# Antibody mutations against a Eubacteriales glutaredoxin domain-containing protein

The target is a glutaredoxin domain-containing protein from Eubacteriales.

Target sequence: MKVIMYGTLICEDCVEALKVLEEKKIDVDFRDFNEKTENIKGFLKYRDELAMFDEIKKENKIGIPCFVLEDETITLDVEEVMKKAECE

Starting antibody, numbered sequentially along each chain: VH: EVQLVESGGGLVQPGGSLRLSCVASGFTFSSYSMNWVRQAPGKGLEWLSYIYKSGGLTYYADSVKGRFTISRDNAKNSMYLQMNSLRAEDTAVYYCVRLQAYTPQQENTRGLGSWGQGTLVTVSS VL: DIVMTQSPLSLPVTPGEPASISCRSSQSVLLIILNQLDWYLQKPGQSPQLLIYLASKRASGVPDRFSGSGSGTDFTLKISRVEAEDVGVYYCMQNTLPLTFGQGTRLEIK

This is the structural model for those sequences.
């Protein structure tokens, strides 16, 4: 199973997500904001358009880590990624 | 201030069960993953278990897998370790440990930065 | 599991002299660019305390005579001048899942 993760190594939740995903040997395409602006722009397409981010924006949060699954499911919850991996 | 207080230790016979508790205060408990670490008398540190901040992901050391169960109740700011089929080699001080530490100055420190005082478990005939 | 091996296991040191503790992991503890390697000190009668995280970063309040270095599988903790308060057991730990500690190095004043 492959998953795209948007985030940054400055974010503690992102680092923790990478640790739990690596332990389960999930193939993570990490879109690191510190690596190139294309990764930030790719994330902002979701953050600016999807209603799931409305509360995130009201609370002045970034919304990371953000996961995009192969079936195009988008989630902020690493547990959902784990559940999907077990069903595959 | 960050405080972690373990309880539930004591004397138990081999094959018995014991439930440890850890009550947290001074931080938003539901935002942090938690660990149990033990230390047998005169011995080194042994990591036992991890629980993700939501309670939905758990990991165990091989030495306790199948016998110990970690859980948490975020509404009560509490973490637990249910210990079954106890053996003499489980005799140790058990520590409740927060994975990440923040100071009053809000420094981001990574690692096992906040440790409780420990609770002693003695497994003896 | 990643096995962490410390050397030496016992380290008698004359006050004012340097000390060095080695830690080796059975496989890389690098997460992307981050070395998931911590150092802890347990002073007599106390709970462990964090000294170094990410191989080389000092935790708050840790004196600058403590330094960490290394990458991947080989790591070192150095104390430039040992003081009496530095007595205790030093542990390295790899901070990936599952977490594992080294055996400990007992530092004593001789």
């Amino acid at each position: 199973m492959k998953v795209i993760m948007y985030g940054t190594l400055i974010c503690e939740d992102c680092v923790e997500a990478l640790k739990v995903l690596e332990e389960k040997k999930i193939d993570v395409d990490f879109r690191d904001f510190n690596e190139k602006t294309e990764n930030i722009k790719g994330f902002l397409k979701y953050r600016d358009e999807l209603a799931m981010f409305d509360e995130i924006k009201k609370e002045n949060k970034i919304g990371i880590p953000c996961f995009v699954l192969e079936d195009e499911t988008i989630t902020l919850d690493v547990e959902e990624v784990m559940k999907k991996a077990e069903c595959e | 201030e960050v405080q972690l207080v373990e309880s539930g230790g004591g004397l138990v016979q081999p094959g018995g069960s014991l439930r440890l508790s850890c009550v947290a205060s001074g931080f938003t408990f539901s935002s942090y993953s938690m660990n149990w670490v033990r230390q047998a008398p005169g011995k080194g540190l042994e990591w036992l278990s991890y629980i993700y901040k939501s309670g939905g992901l758990t990991y165990y050391a091989d030495s306790v897998k199948g016998r110990f169960t970690i859980s948490r109740d975020n509404a009560k700011n509490s973490m637990y370790l249910q210990m079954n089929s106890l053996r003499a080699e489980d005799t140790a001080v058990y520590y409740c440990v927060r994975l990440q530490a923040y100071t009053p100055q809000q420094e981001n420190t990574r690692g096992l930065g906040s440790w409780g005082q420990g609770t002693l478990v003695t497994v003896s005939s | 599991d990643i096995v962490m091996t410390q050397s030496p296991l016992s380290l008698p040191v004359t006050p004012g002299e340097p000390a060095s503790i080695s830690c080796r992991s059975s496989q890389s503890v690098l997460l992307i660019i981050l070395n998931q390697l911590d150092w802890y000190l347990q002073k007599p009668g106390q709970s462990p305390q964090l000294l170094i995280y990410l191989a080389s970063k000092r935790a708050s309040g840790v004196p600058d005579r403590f330094s960490g270095s290394g990458s991947g599988t080989d790591f070192t903790l150095k104390i430039s001048r040992v003081e009496a308060e530095d007595v205790g057991v030093y542990y390295c730990m790899q901070n990936t899942l599952p977490l594992t500690f080294g055996q400990g190095t007992r530092l004593e004043i001789k």

All structures and binding effects described here are computed, not measured.

## Around target Glu12 and Glu16

What does heavy-chain A101S do, given that the alanine has no steady target contact? Predicted affinity is essentially unchanged, so the starting design remains the current lead. The serine only grazes target Glu12, probably too lightly to matter.

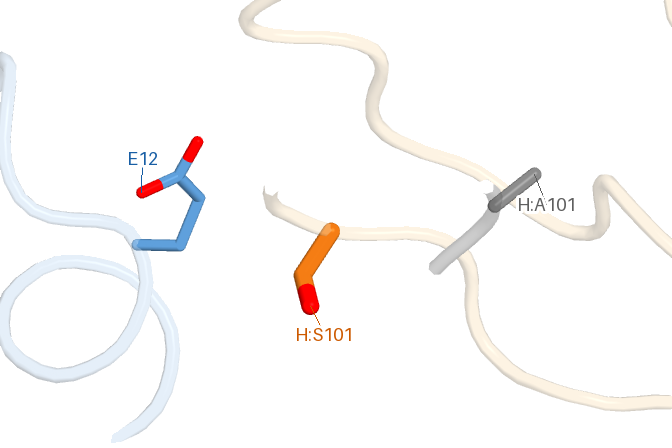
Heavy-chain A101S near target Glu12, overlaid on the new pose, with the old side chain gray, the new one orange and target residues blue. In every panel, a dashed line is a polar contact in that particular model; some don't hold up in repeat predictions, and the text doesn't count them.

How does heavy-chain S33K/K53L/N108I with light-chain L31Y fare? Heavy-chain Ser33 hydrogen-bonds to target Glu16, Lys53 forms a salt bridge with target Asp13, and Asn108 brushes target Glu12; light-chain Leu31 rests on target Leu18 and Lys19. The variant scores far below the lead. No reliable pose emerges, though removing two polar anchors is a plausible cause.

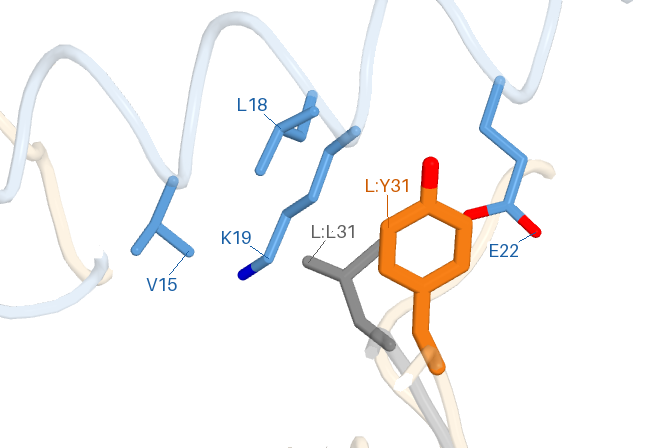
Light-chain L31Y overlaid on the earlier pose, near target Leu18 and Lys19.

What follows from heavy-chain Y52R/Q100L with light-chain I32V/N95R? Heavy-chain Tyr52 lies against target Glu16 and Val78, and Gln100 skims target Glu12. Light-chain Ile32 contacts target Leu9 and Phe30, while Asn95 hydrogen-bonds to target Lys19. Computed binding goes down sharply. The pose is uncertain, but an arginine beside that lysine could be repelled.

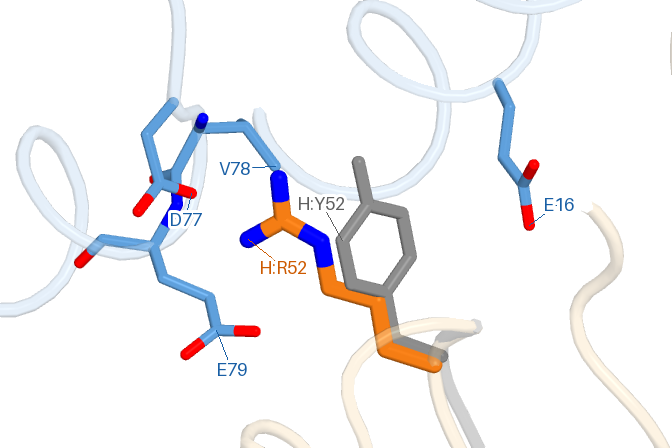
Heavy-chain Y52R overlaid on the earlier pose, near target Glu16 and Val78.

Does heavy-chain G111D matter, when this CDR-H3 glycine has no steady target contact? It is predicted to stabilize the complex greatly, and the variant becomes the current lead. The aspartate makes no steady contact either, but heavy-chain Ala101 now meets target Val15 and Glu16, while heavy-chain Arg110 releases the target Leu9 backbone. Replacing a flexible glycine may reshape the loop.

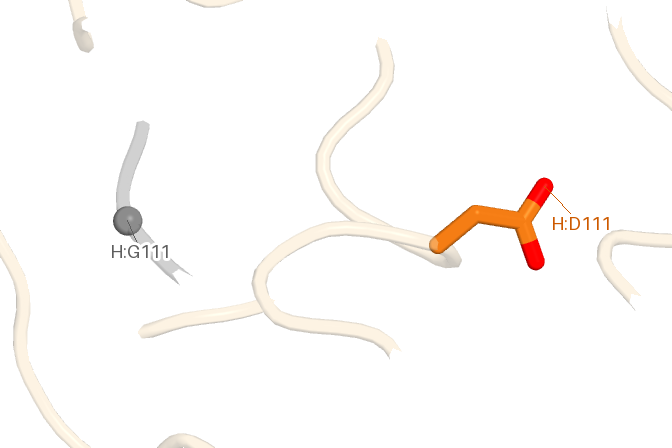
Heavy-chain G111D overlaid on the new pose, with no target residue close enough to draw.

## The edges at target Glu79 and Leu9

What about heavy-chain G56E/A101S with light-chain L31V/L99G? Heavy-chain Gly56 grazes target Glu79, and Ala101 sits on target Val15 and Glu16. Light-chain Leu31 touches target Leu18, Lys19 and Glu22, while Leu99 has no steady partner. Predicted affinity is much lower. The new glutamate lies near target Glu79, suggesting repulsion, and the shorter valine no longer reaches target Glu22.

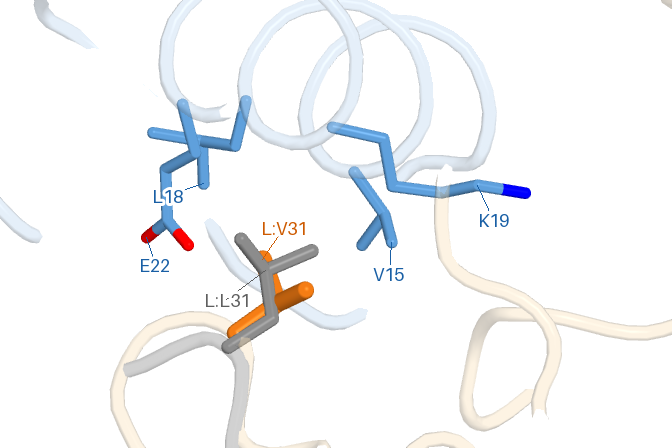
Light-chain L31V near target Leu18, Lys19 and Glu22.

How does heavy-chain P104L compare, where the proline just brushes target Leu9? It scores level with the lead and is not kept. Leucine, which has the backbone NH that proline lacks, forms a backbone hydrogen bond with target Leu9 and nestles against it. Heavy-chain Thr103 loses that same partner, perhaps cancelling the gain.

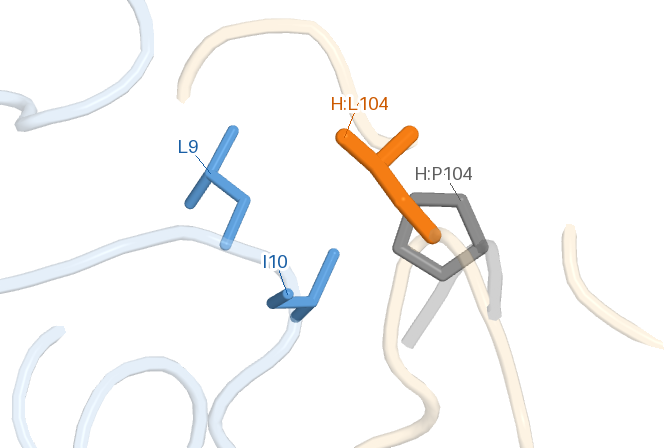
Heavy-chain P104L near target Leu9 and Ile10.

What happens with heavy-chain Y32D/S54V/L57P and light-chain I32F? Heavy-chain Tyr32 skims target Glu12, Ser54 hydrogen-bonds to target Glu79, and Leu57 covers target Val20, Glu79 and Met82. Light-chain Ile32 contacts target Leu9 and Phe30. The set is predicted to destabilize the complex severely. Valine cannot keep the hydrogen bond, proline retains only target Val20, and phenylalanine hardly reaches target Leu9, so the losses probably accumulate.

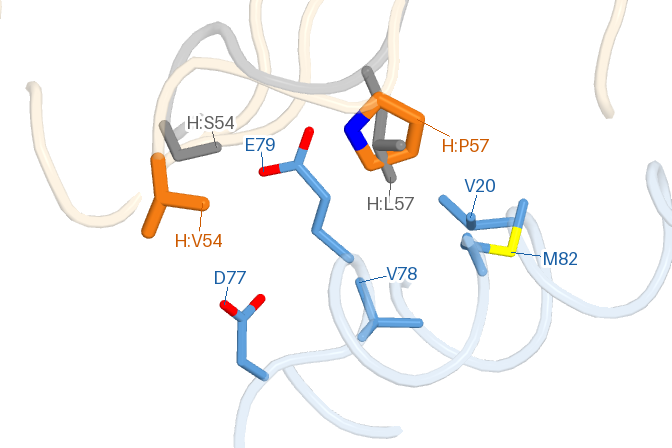
Heavy-chain L57P/S54V near target Val20, Glu79 and Met82.

What comes of heavy-chain T58I/A101S/P104L with light-chain I32E? Heavy-chain Thr58 has no steady contact, Ala101 meets target Val15 and Glu16, and Pro104 grazes target Leu9, which light-chain Ile32 contacts along with target Phe30. Computed binding goes up, and all four mutations carry forward. Heavy-chain Ser101 hydrogen-bonds to target Lys19 and, through its backbone, to target Glu12; heavy-chain Leu104 again bonds to the target Leu9 backbone. The glutamate keeps the isoleucine's partners. The added bonds may help, but neither A101S nor P104L helped alone, so no single mutation earns the credit.

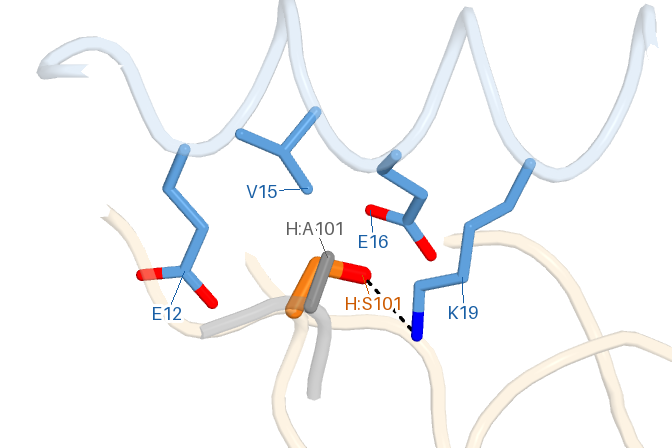
Heavy-chain A101S near target Glu12, Val15, Glu16 and Lys19.

How does heavy-chain Y32F/Q100F/T103M/L104F perform? Tyr32 and Gln100 lightly touch target Glu12, with Gln100 also near target Lys19; Thr103 lies along target Ile10, Cys11 and Glu12, and Leu104 holds target Leu9. This variant scores far below the current lead. Methionine takes over target Leu9, heavy-chain Phe104 moves to target Ile10, and heavy-chain Ser101 loses target Glu12 and Val15. The added bulk seems to shift the loop out of register.

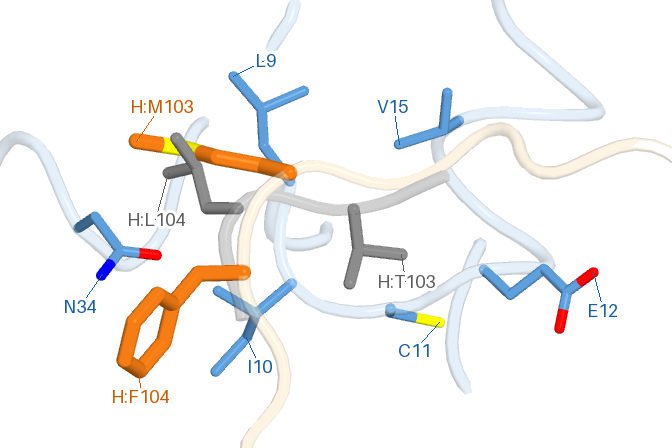
Heavy-chain T103M/L104F near target Leu9, Ile10, Cys11 and Glu12.

## Around target Lys19 and Glu23

What is the effect of heavy-chain L57V/L99D with light-chain K57N/P98L? Only heavy-chain Leu57 has steady contacts, with target Val20, Glu79 and Met82. Predicted affinity is higher, making this the current lead. Heavy-chain Asp99 forms a salt bridge with target Lys19 despite nearby target Glu16, and the heavy-chain Gln100 backbone also bonds to that lysine. Light-chain Leu98 reaches target Glu23, while the valine keeps only target Met82. Charge pairing is a likely contributor, though it is not tested alone.

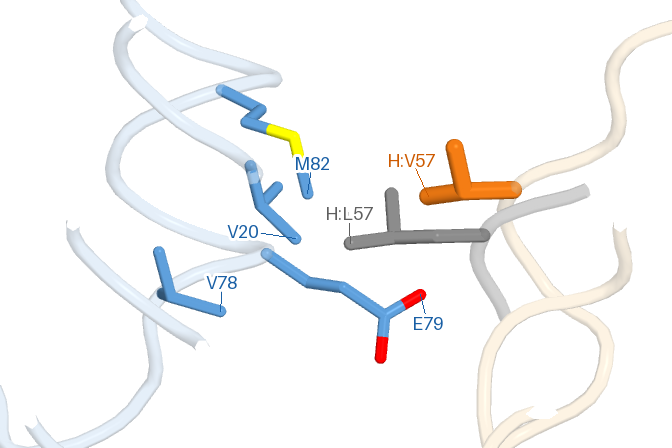
Heavy-chain L57V near target Val20, Glu79 and Met82.

How about heavy-chain S33D/Q100M with light-chain N95A/L97I? Heavy-chain Ser33 hydrogen-bonds to target Glu16, and both heavy-chain Gln100 and light-chain Asn95 bond to target Lys19. Light-chain Leu97 spans target Lys19, Val20 and Glu23. Computed binding goes down steeply, and no dependable pose results. Aspartate could repel target Glu16, and alanine lacks the amide that suits a lysine.

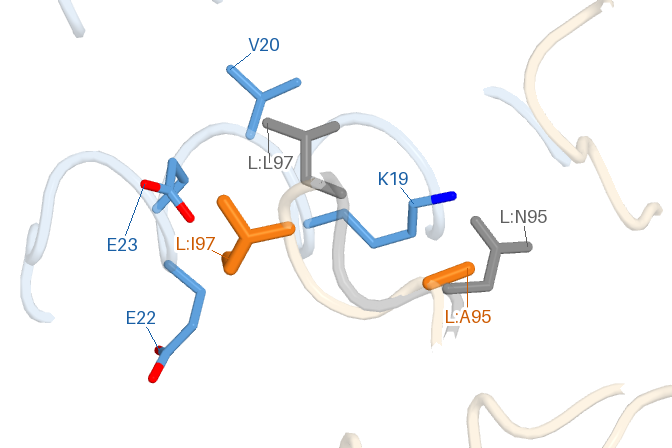
Light-chain L97I/N95A overlaid on the earlier pose, near target Lys19, Val20 and Glu23.

Where does heavy-chain V57L/S101P with light-chain Q36F/L98P land? Heavy-chain Val57 touches target Met82, and Ser101 hydrogen-bonds to target Lys19. Light-chain Gln36 grazes that lysine, and Leu98 meets target Glu23. It scores below the lead. The leucine regains target Val20 and the phenylalanine adds target Val15, but light-chain Pro98 loses contact. Heavy-chain Pro101 and Gln100 no longer bond to target Lys19, which probably outweighs the extra packing.

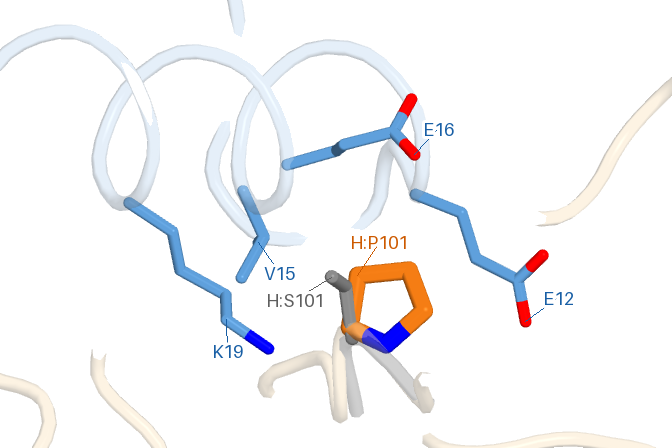
Heavy-chain S101P near target Val15, Glu16 and Lys19.

What results from heavy-chain S54N/G56M/Y59F with light-chain L98Y? Heavy-chain Ser54 bonds to target Glu79 and Gly56 skims it; heavy-chain Tyr59 and light-chain Leu98 lean on target Glu23. The combination is predicted to destabilize the complex strongly. All four replacements keep or add contacts, so these do not explain the drop. The lost salt bridge from heavy-chain Asp99 to target Lys19 might.

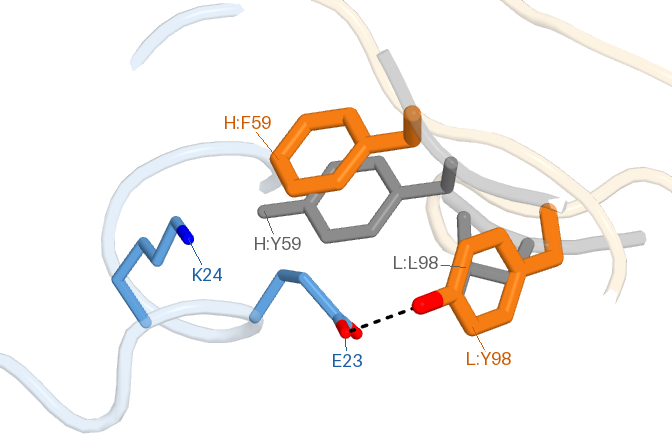
Heavy-chain Y59F and light-chain L98Y near target Glu23 and Lys24.

And heavy-chain Y59I with light-chain E32K/L34N/L97F? Heavy-chain Tyr59 contacts target Glu23. Light-chain Glu32 touches target Leu9 and Phe30, Leu34 covers target Leu9 and Val15, and Leu97 spans target Lys19, Val20 and Glu23. Predicted affinity is far lower. The isoleucine and asparagine have no steady contact, the lysine leaves target Leu9, and the phenylalanine leaves target Lys19. Uncovering the nonpolar patch is probably costly.

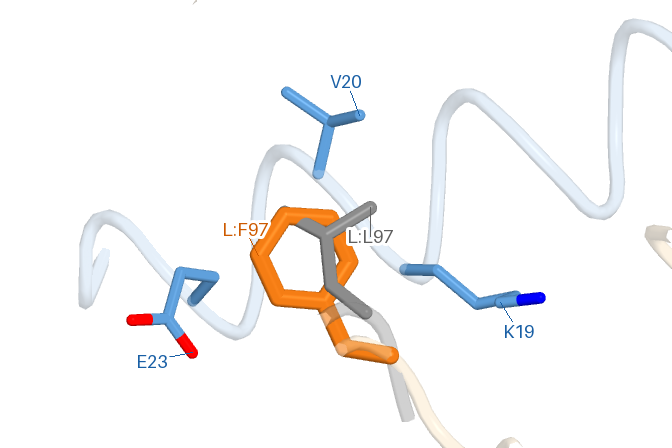
Light-chain L97F near target Lys19, Val20 and Glu23.

## Along target Leu18 to Glu23

What does heavy-chain S54A with light-chain E32Y/I33L/L97V do? Heavy-chain Ser54 bonds to target Glu79. Light-chain Glu32 and Ile33 share target Leu9, and Leu97 spans target Lys19, Val20 and Glu23. Computed binding goes down. The tyrosine reaches target Val15, Leu18 and Lys19, but apparently displaces light-chain Leu31 and Leu34. Alanine drops the hydrogen bond, and valine retains only target Glu23.

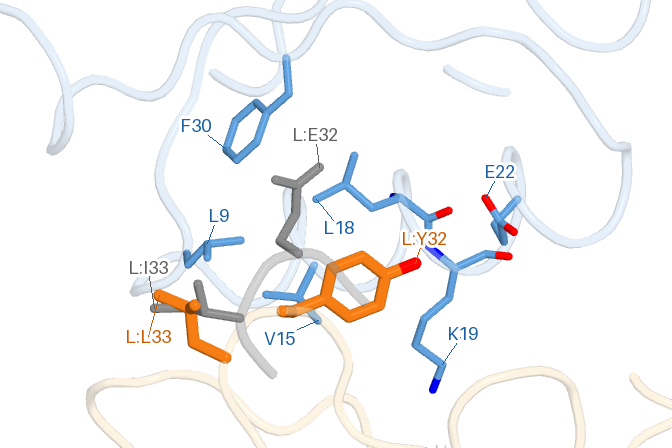
Light-chain E32Y/I33L near target Leu9, Leu18, Lys19 and Phe30.

How does light-chain L31W fare alone, replacing a leucine set against target Leu18 and Lys19? It scores far below the current lead. Tryptophan adds target Val15 and a hydrogen bond to target Glu22, yet heavy-chain Asp99 and Gln100 both lose target Lys19. The large ring may push that lysine away from its partners.

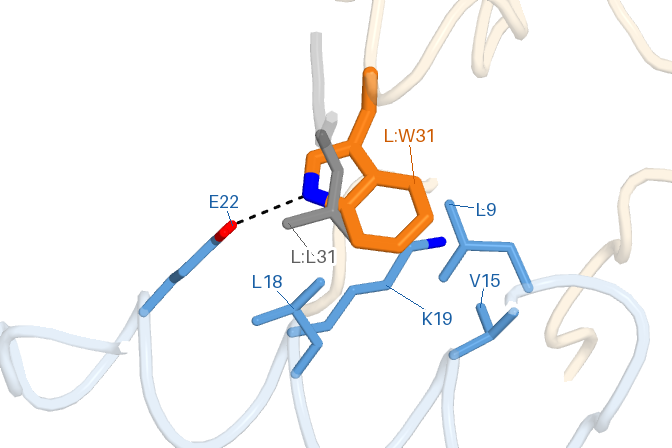
Light-chain L31W near target Val15, Leu18, Lys19 and Glu22.

What follows heavy-chain Y52K/Y59D/S101V with light-chain L97N? Heavy-chain Tyr52 covers target Val20, Val78 and Glu79, Tyr59 meets target Glu23, and Ser101 bonds to target Lys19. Light-chain Leu97 also contacts target Val20. Predicted affinity is much lower. Without a trustworthy pose the cause is unclear, though polar replacements suit the target's valines poorly and aspartate could repel target Glu23.

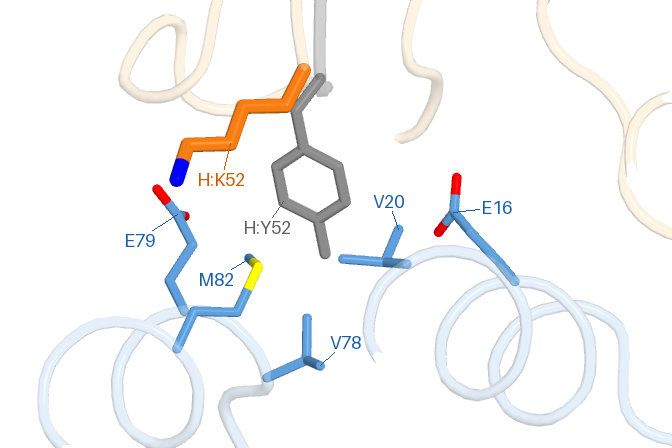
Heavy-chain Y52K overlaid on the earlier pose, near target Val20, Val78 and Glu79.

What of heavy-chain K53R with light-chain T96W/L97Y/L98T? Heavy-chain Lys53 pairs with target Asp13 and Glu16. Light-chain Thr96 grazes target Lys19, Leu97 spans target Lys19, Val20 and Glu23, and Leu98 touches target Glu23. Computed binding goes down sharply. Arginine preserves both salt bridges and tryptophan reaches target Glu22, but tyrosine keeps only target Glu23 and threonine loses contact. Heavy-chain Asp99 and Gln100 again release target Lys19, perhaps because the rings disturb its surroundings.

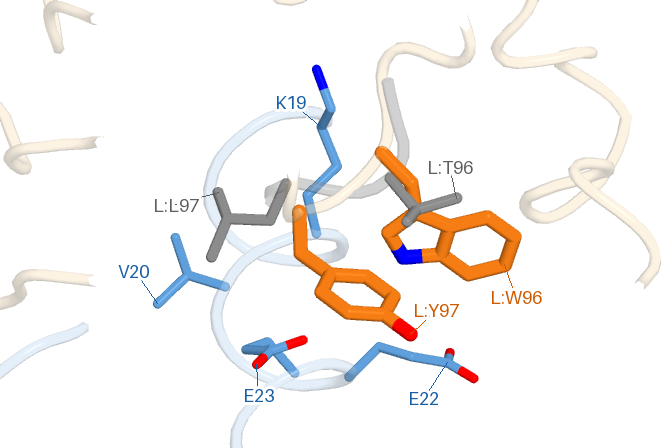
Light-chain L97Y/T96W near target Lys19, Val20, Glu22 and Glu23.

## What this target wants

The best design carries heavy-chain L57V/T58I/L99D/A101S/P104L/G111D and light-chain I32E/K57N/P98L. It scores far above the start, with a confidently predicted interface.

Its sequence: VH: EVQLVESGGGLVQPGGSLRLSCVASGFTFSSYSMNWVRQAPGKGLEWLSYIYKSGGVIYYADSVKGRFTISRDNAKNSMYLQMNSLRAEDTAVYYCVRDQSYTLQQENTRDLGSWGQGTLVTVSS VL: DIVMTQSPLSLPVTPGEPASISCRSSQSVLLEILNQLDWYLQKPGQSPQLLIYLASNRASGVPDRFSGSGSGTDFTLKISRVEAEDVGVYYCMQNTLLLTFGQGTRLEIK

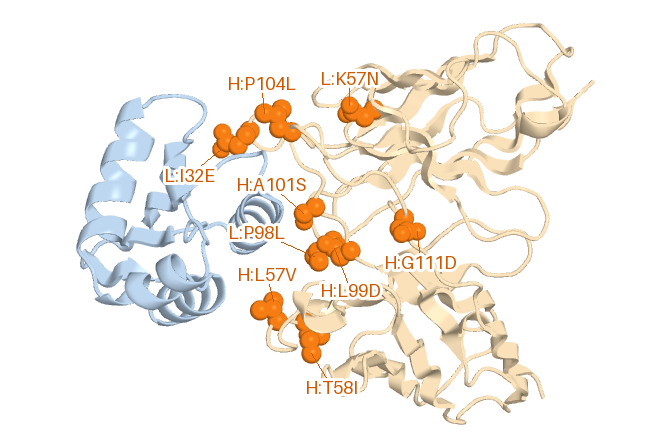
The final complex, with the target pale blue, the antibody pale orange and side chains that differ from the start as orange spheres.

The predictions favor surrounding target Lys19 with compact polar partners: heavy-chain Asp99, Ser101 and the Gln100 backbone, plus light-chain Asn95. The target's acids suit a positive charge at heavy-chain 53, facing Asp13 and Glu16, and small hydrogen-bond donors at heavy-chain 33 and 54, facing Glu16 and Glu79.

For packing, they favor leucines at light-chain 31, 34 and 97 and heavy-chain 104, covering target Leu9, Val15, Leu18 and Val20. Tyrosines at heavy-chain 52 and 59 suit target Val78 and Glu23, respectively. Aspartate at heavy-chain 111 appears to help indirectly.

Most of these preferences come from combined mutations and remain tentative. The predictions argue against new acids facing target Glu79 or Glu23, large rings at light-chain 31 or 97, and extra contacts gained at the expense of the bonds to target Lys19.